# Shaping a minibinder against a dienelactone hydrolase domain

Target, a dienelactone hydrolase domain-containing protein from Pucciniales: MACDDQCLSGVIHQGEALGKFETLNDVKVYSFTPSDAHPHKAILVLPDVFGVELKNVQMITDQLAKKVGVSAYLIDYLNGDPIPEDGMNGGTNFSVPDWFKKHGPEQTRPPLDKAIEALKAKGFTDFAAVGYCFGGKYVFNLAQENGLKVGATSHPSLLENPKDIEKLLKSSHAPILINSCETDGQFPIEFQRVTDEILGDGKYKPGYKRNYYPGASHGFGCRADLDNPSEKKAFNESTDEIISWFKTHLMTSTK

Starting binder, 65 residues: MKLEELMEEFRELRREGKFPADSEEQPEFLFFLGMAIEAKRRNPDVDEDVLAKQAKEWLRRLLKR

Predicted complex (target, then binder):
Amino acid sequence: MACDDQCLSGVIHQGEALGKFETLNDVKVYSFTPSDAHPHKAILVLPDVFGVELKNVQMITDQLAKKVGVSAYLIDYLNGDPIPEDGMNGGTNFSVPDWFKKHGPEQTRPPLDKAIEALKAKGFTDFAAVGYCFGGKYVFNLAQENGLKVGATSHPSLLENPKDIEKLLKSSHAPILINSCETDGQFPIEFQRVTDEILGDGKYKPGYKRNYYPGASHGFGCRADLDNPSEKKAFNESTDEIISWFKTHLMTSTK
Amino acid sequence: MKLEELMEEFRELRREGKFPADSEEQPEFLFFLGMAIEAKRRNPDVDEDVLAKQAKEWLRRLLKR
């Protein structure tokens, strides 16, 4: 059940999830609502390919909700079919190409949209979203469609640099935070520099911030090895930066 | 390293315009290579030759025709 540091899904962090699973428009979500939660603002947590069942991202969802002061919803847009925790570890017949045939936008957006629609029907009007790896693309898409008050990603995947960055610049009103690192073939340093060139220095009027975590690798935001000091620093600081970004841009009424 | 060399080969082929213009599989292939490199880093017992063969087969399919 629990994977170790040799599994791609990473080591299970210490602690317990405090929220619950529920169903919104036939979409499974993990949610946590602190007692002082704002009644109309919510955080959407868009997991990586390992889905909503991993305790690490559930605990991150709890922490974001508590610290920002809103309900948070970790959304199963993978239709109950995440990549197995040890899918690349050896001795399995798991196929990433076959998995992607069932998890492109045509398969992931309907459940994501249905969950958001249900949240709007419950009275939510203002959404933040944070996406990890796979989920980073969907934060960009939601922002490009102006469905978010604020967005954040950590080690995003599936972005077309520069096209997705240019589209954000042209179409989005959401402040965007990107947590990036030194070792990431999916968001490498040259794409980080291009992103700064396009969005930085006040060019992206809604607001842009990028953090850089040396010594960390892709996955640091949710599956970090907390016994590694560089990974632990990247995990904790990037999570604190997301909290701060959402406090600033979701919890103010000046947008 | 075999996987890292494939990553560079993919980037070169993309610069040369060798892929179909609207292929969504290019970001997905990059995702697979990224996962394979990370899996090798985390687990020294991962068979890089098997992963590289799978990546080469996928790359050939992306280039085909």
């Amino acid at each position: 059940m629990a994977c170790d540091d040799q599994c791609l899904s990473g080591v299970i962090h210490q602690g317990e999830a405090l929220g619950k699973f529920e169903t919104l428009n036939d979409v499974k979500v993990y949610s946590f609502t602190p007692s002082d939660a704002h009644p109309h603002k919510a955080i959407l947590v868009l997991p990586d390919v390992f889905g909503v069942e991993l305790k690490n991202v559930q605990m991150i969802t709890d922490q974001l909700a508590k610290k920002v002061g809103v309900s948070a919803y970790l959304i199963d847009y993978l239709n109950g079919d995440p990549i197995p925790e040890d899918g690349m570890n050896g001795g399995t017949n798991f196929s990433v190409p076959d998995w992607f045939k069932k998890h492109g936008p045509e398969q992931t957006r309907p459940p994501l949209d249905k969950a958001i629609e249900a949240l709007k029907a419950k009275g939510f009007t203002d959404f933040a979203a944070v996406g990890y790896c796979f989920g980073g693309k969907y934060v960009f898409n939601l922002a490009q469609e102006n469905g978010l008050k604020v967005g954040a990603t950590s080690h995003p995947s599936l972005l077309e640099n520069p096209k997705d960055i240019e589209k954000l610049l042209k179409s989005s009103h959401a402040p965007i935070l990107i947590n990036s690192c030194e070792t990431d073939g999916q968001f490498p340093i040259e794409f980080q520099r291009v992103t700064d060139e396009i969005l930085g220095d006040g060019k992206y009027k809604p607001g842009y911030k990028r953090n850089y975590y040396p010594g960390a690798s892709h996955g640091f935001g949710c599956r970090a090895d907390l016994d590694n000091p560089s990974e632990k620093k990247a995990f904790n600081e990037s999570t604190d930066e997301i909290i701060s970004w959402f406090k600033t841009h979701l919890m103010t009424s000046t947008k | 390293m075999k996987l890292e060399e494939l990553m560079e080969e993919f980037r070169e082929l993309r610069r040369e315009g060798k892929f179909p213009a609207d292929s969504e599989e290019q970001p997905e292939f990059l995702f697979f290579l990224g996962m394979a490199i990370e899996a090798k880093r985390r687990n020294p017992d991962v068979d890089e030759d098997v992963l590289a063969k799978q990546a080469k087969e996928w790359l050939r399919r992306l280039l085909k025709r």

The target site combines hydrophobic side chains (M88, V96, P97, F100, L158) with polar and charged ones (E160, Q186, R223). The binder meets it mainly through helix 2. All structures and binding effects described here are computed predictions, not measurements. Each variant is built on the running best, initially the starting design, and compared with it.

## Helix 2 and its neighbours

The first variant, M35F, replaces a helix 2 methionine that rests against target L8. Predicted affinity falls, and methionine stays. The ring lies instead against target V49, F50 and C133, where it may fit less easily than a flexible chain.

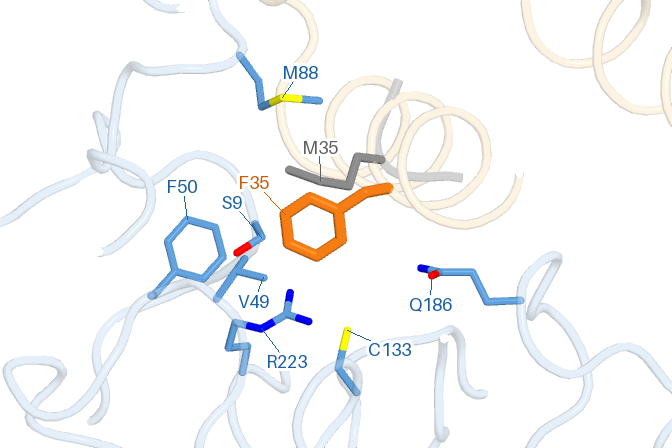
M35F near target V49, F50 and C133, with the old side chain gray, the new one orange and target residues blue. These views use one predicted model apiece and draw its polar contacts as dashes; a bond that most other predictions lack is treated as absent in the text.

Next come E24D, F31L and L51F. In helix 2, E24 has no steady partner, while F31 contacts target V49, F100, C133, F134, S157, L158 and Q186. In helix 3, L51 grazes target M88. Predicted affinity rises, and all three edits enter the running best. D24 meets target P105, L31 keeps target F100, S157, L158 and Q186, and F51 covers target M88 and G90. Binder L30 also gains a backbone hydrogen bond to target Q186. The smaller leucine may let the helix settle, though no edit is isolated.

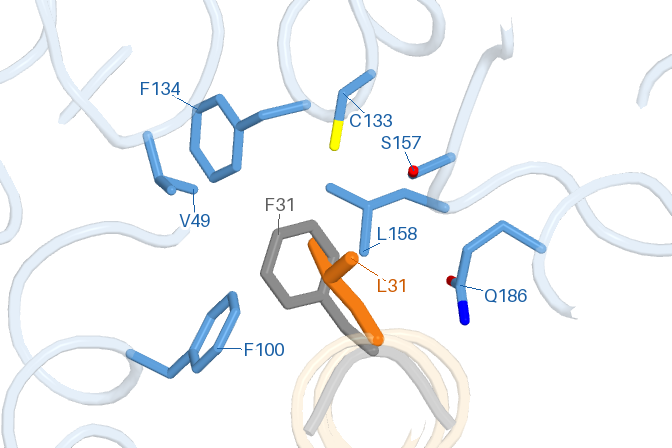
F31L among target F100, F134, S157, L158 and Q186.

E38S, R41L and V46A alter two helix 2 residues and a loop residue: E38 brushes target H218 and R223, R41 grazes target S217, and V46 rests on target N89. Predicted affinity falls sharply, and the binder cannot be placed reliably. Lost loop packing or altered surface charge could be responsible.

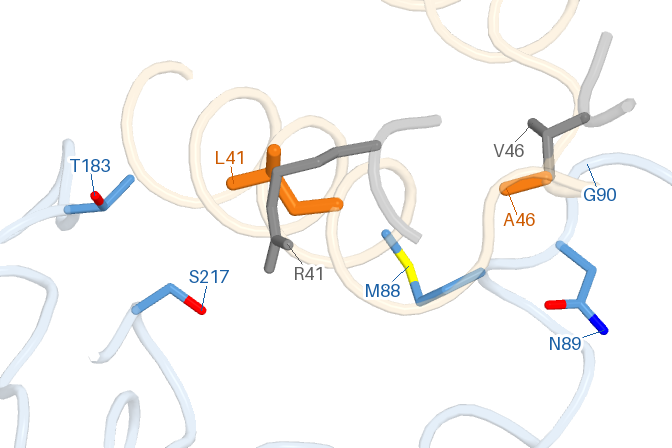
V46A and R41L with target M88, N89, G90 and S217.

F32W, R41T and F51N change the ring against target V96 and P97, the arginine near target S217, and the ring on target M88 and G90. The result is a steep fall in predicted affinity, with no dependable binding arrangement. Tryptophan may be too bulky here, and asparagine too polar for a methionine partner.

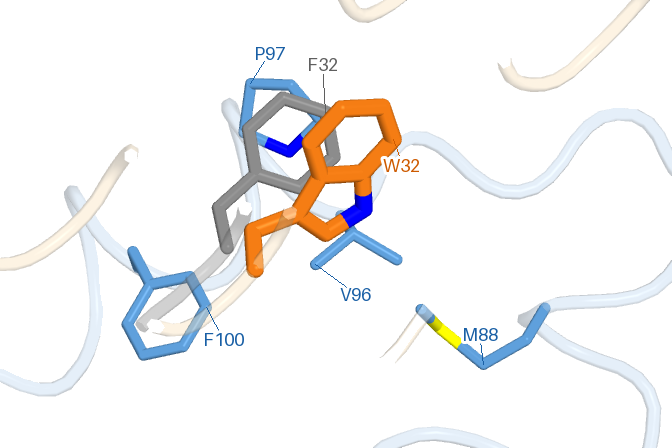
F32W beside target M88, V96, P97 and F100.

R41Y alone replaces the arginine that skims target S217. Predicted affinity holds level, so the running best stands. Tyrosine finds no steady partner, and binder R11 loses a hydrogen bond to the target G185 backbone. Position 41 appears to contribute little.

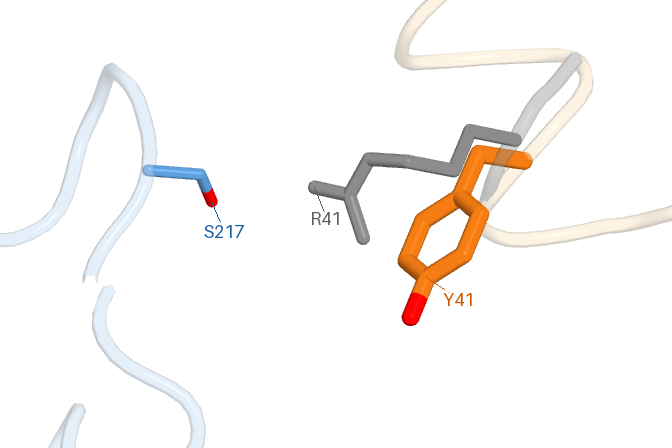
R41Y near target S217.

L30Q, F32M and R61W arrive together. L30 makes the backbone hydrogen bond to target Q186, F32 sits on target V96 and P97, and helix 3's R61 lies near the similarly charged target K101. Predicted affinity falls far, leaving the complex uncertain. Any relief of repulsion seems outweighed, perhaps by lost hydrophobic packing at binder positions 30 and 32.

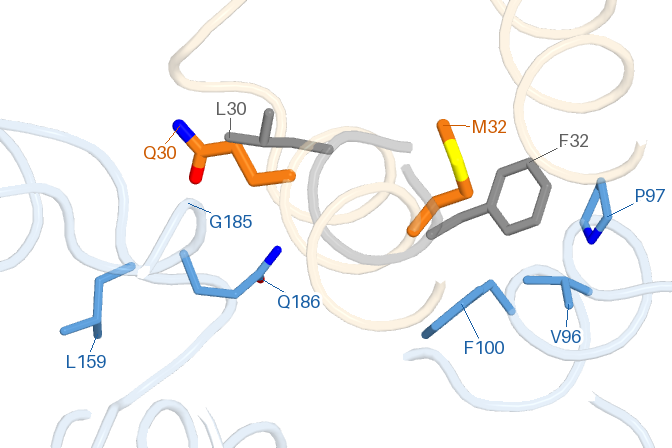
F32M and L30Q with target V96, P97, F100 and Q186.

L31P, F32V and R42L affect the leucine against target F100 and L158, the ring on target V96 and P97, and an arginine near target R223. There is a large fall in predicted affinity, and no trustworthy placement. Proline lacks the amide hydrogen needed in mid-helix, making it a plausible cause, but valine may also underfill its site.

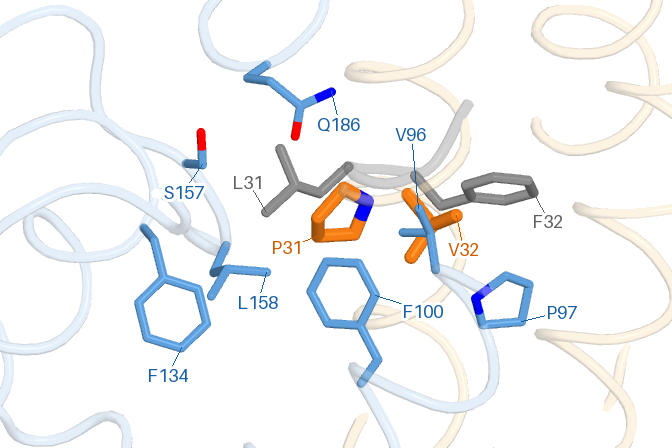
L31P and F32V laid onto the earlier design's pose, near target V96, P97, F100 and L158.

## Around target F100 and the G90 loop

In D22Q, E28F and F51T, the loop aspartate being replaced forms a salt bridge with target K163 while lying near target E160. E28 leans on target F100, and F51 on target M88 and G90. Predicted affinity falls heavily. Although F28 reaches target F100 and L158, Q22 has no steady partner, T51 only skims the target loop, and binder P27 loses target L158 and E160. These losses probably outweigh the added aromatic contact.

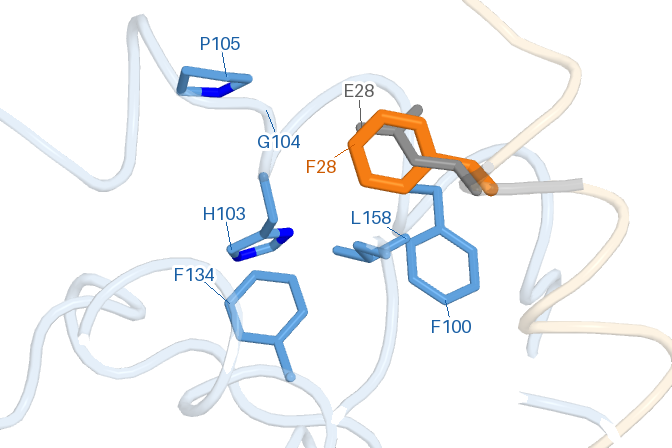
E28F among target F100, H103, P105 and L158.

D24E, A36V and V50I each enlarge a side chain: D24 touches target P105, A36 just reaches target M88, and V50 lies on target G90. Predicted affinity falls steeply, and the binder's position becomes uncertain. Since the starting design accommodates E24, crowding at binder position 36 or 50 is the likelier explanation.

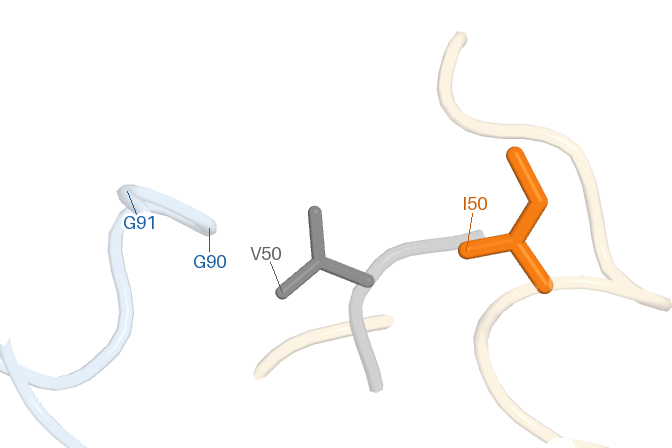
V50I laid onto the earlier design's pose, beside target G90 and G91.

S23K, D24Y and E28V remodel the start of helix 2, where S23 grazes target E160, D24 meets target P105 and E28 meets target F100. A sharp fall in predicted affinity follows, without a reliable complex to explain it. Removing acidic residues from a helix's first turns may destabilize it.

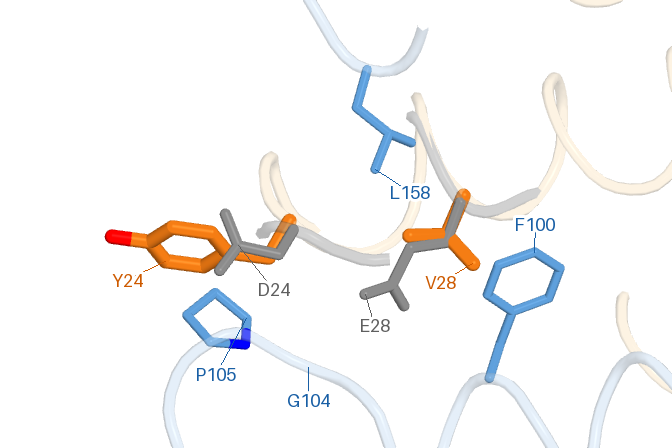
E28V and D24Y near target F100, G104, P105 and L158.

W58L shrinks the helix 3 tryptophan spanning target P97 and F100. With this single edit, predicted affinity falls a long way. Leucine retains only a glancing contact with target P97, and a new hydrogen bond from binder Q54 to the target F94 backbone does not compensate. The broad indole ring probably covers a surface that leucine cannot.

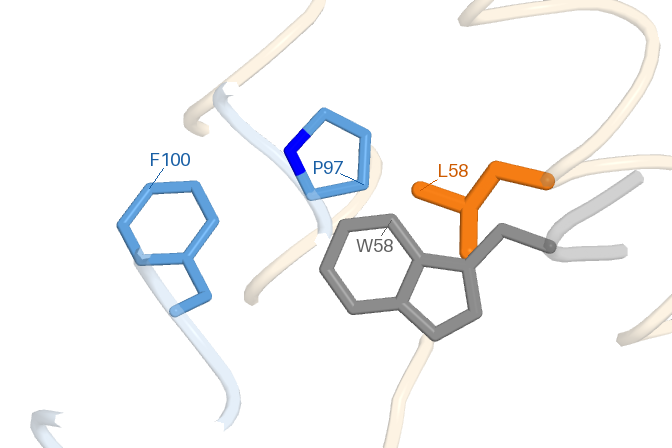
W58L beside target P97 and F100.

V50H replaces the helix 3 valine on target G90. Predicted affinity is essentially unchanged, and valine is retained. Histidine keeps the contact and binder D47 joins it, while binder R11 loses its hydrogen bond to target G185. This tolerance argues against size alone at position 50 explaining the earlier fall.

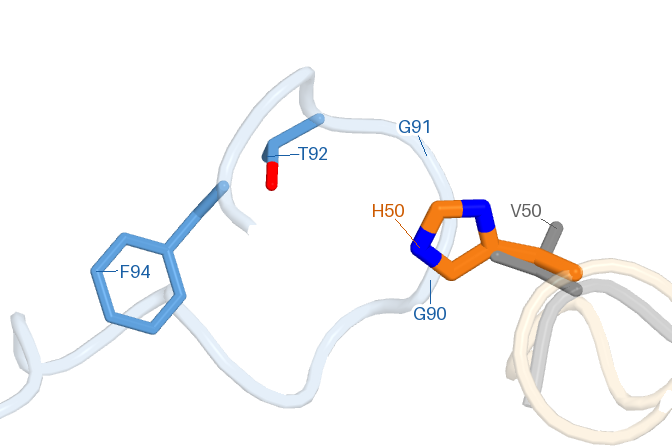
V50H alongside target G90, G91, T92 and F94.

L30V, A39T and Q54K change residues that contact target Q186, M88 and P97, respectively. Predicted affinity falls greatly, and no convincing placement emerges. Valine and threonine branch close to the backbone and may weaken helix 2, although the lysine could also contribute.

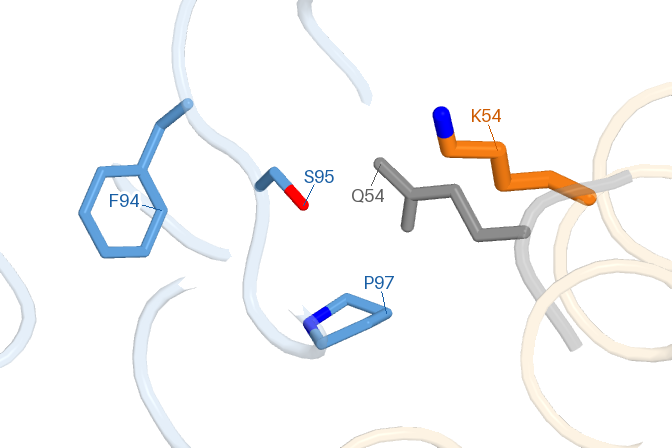
Q54K laid onto the earlier design's pose, near target F94, S95 and P97.

## The target's L158 loop and the interface rim

P27L replaces a proline early in helix 2 that touches target L158 and E160. Predicted affinity rises, making this variant the running best. Leucine keeps both partners and adds target L159, while binder D24 gains a salt bridge with target K137. Wider hydrophobic coverage and a less constrained backbone may both help.

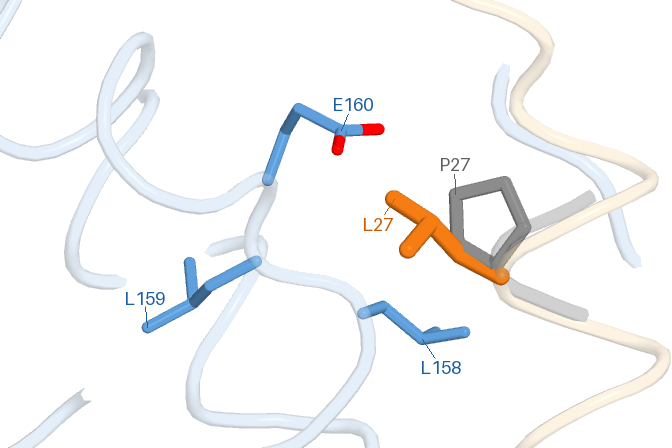
P27L against target L158, L159 and E160.

D47N, F51L and R61E edit a loop aspartate skimming target N89 and G90, the ring on target M88 and G90, and the arginine near target K101. Predicted affinity barely moves, and none is carried forward. N47 makes a backbone-to-backbone hydrogen bond with target N89, L51 keeps the ring's partners, and E61 only brushes target K101. Leucine seems adequate at position 51, unless the other edits mask a cost.

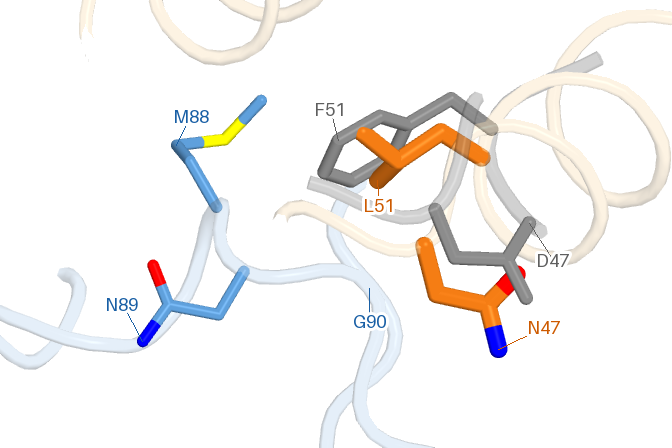
F51L and D47N beside target M88, N89 and G90.

M7F, E28Q and G34S involve a helix 1 methionine without a steady partner, the glutamate on target F100, and a helix 2 glycine grazing target Q186. Predicted affinity stays about level, leaving the running best in place. F7 reaches target G185, Q28 stays on target F100, and S34 hydrogen-bonds to target Q186. The contacts do not explain the absence of a gain.

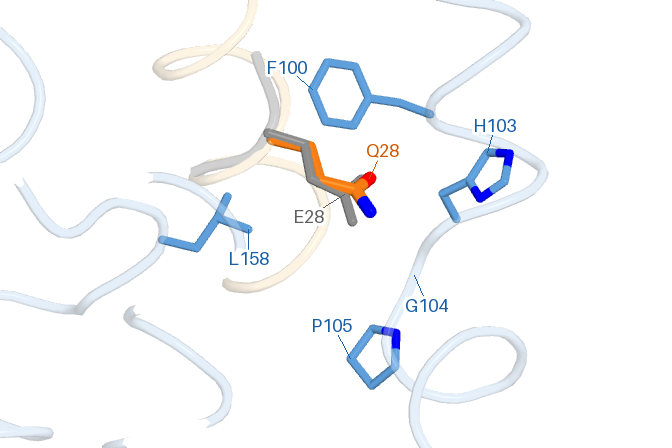
E28Q among target F100, H103, P105 and L158.

S23I, E28Q and R42K replace a loop serine now lacking steady contact, the glutamate on target F100, and the arginine near target R223. No clear change in predicted affinity results, and the edits are not kept. I23 touches target E160 and Q28 hydrogen-bonds to the target F100 backbone, but binder R14 loses its salt bridge with target E160, perhaps cancelling the gains. K42 still puts positive charge near target R223.

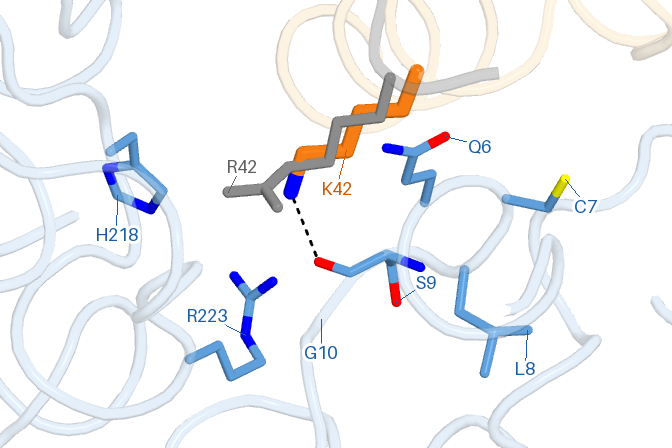
R42K near target Q6, L8, H218 and R223.

## The whole interface

The overall best carries E24D, P27L, F31L and L51F. Its predicted affinity is far above the starting design's, and its interface is modelled with confidence.

Final binder: MKLEELMEEFRELRREGKFPADSDEQLEFLLFLGMAIEAKRRNPDVDEDVFAKQAKEWLRRLLKR

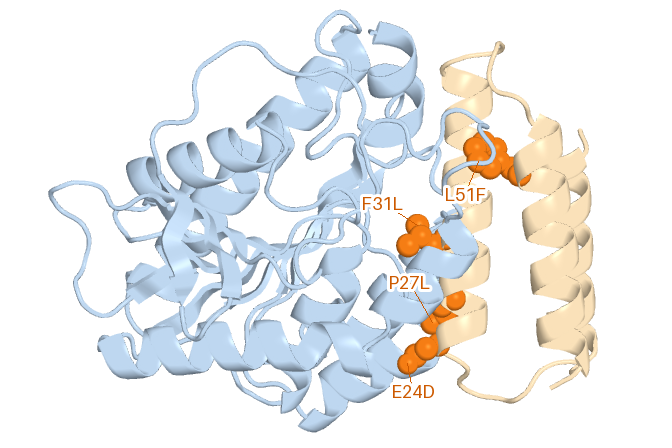
The final complex, with the target pale blue, the binder pale orange and side chains that differ from the start as orange spheres.

The predictions favor a hydrophobic face spread across binder helices 2 and 3. Single edits give the clearest evidence: leucine at 27 against target L158 and L159, tryptophan at 58 across target P97 and F100, and methionine over phenylalanine at 35.

Combined edits suggest, less firmly, leucine at binder position 31 against target F100 and L158, phenylalanine at 32 on target V96 and P97, and phenylalanine or leucine at 51 on target M88. Around this core, binder R14, D22 and D24 pair with the opposite charges of target E160, K163 and K137.

The predictions disfavor shrinking binder W58 to leucine. More tentatively, they argue against replacing binder F32, making position 51 small and polar, or putting proline, valine or threonine into helix 2. Extra hydrogen bonds at the rim do not reliably raise predicted affinity, so preserving the helices and their hydrophobic fit comes first.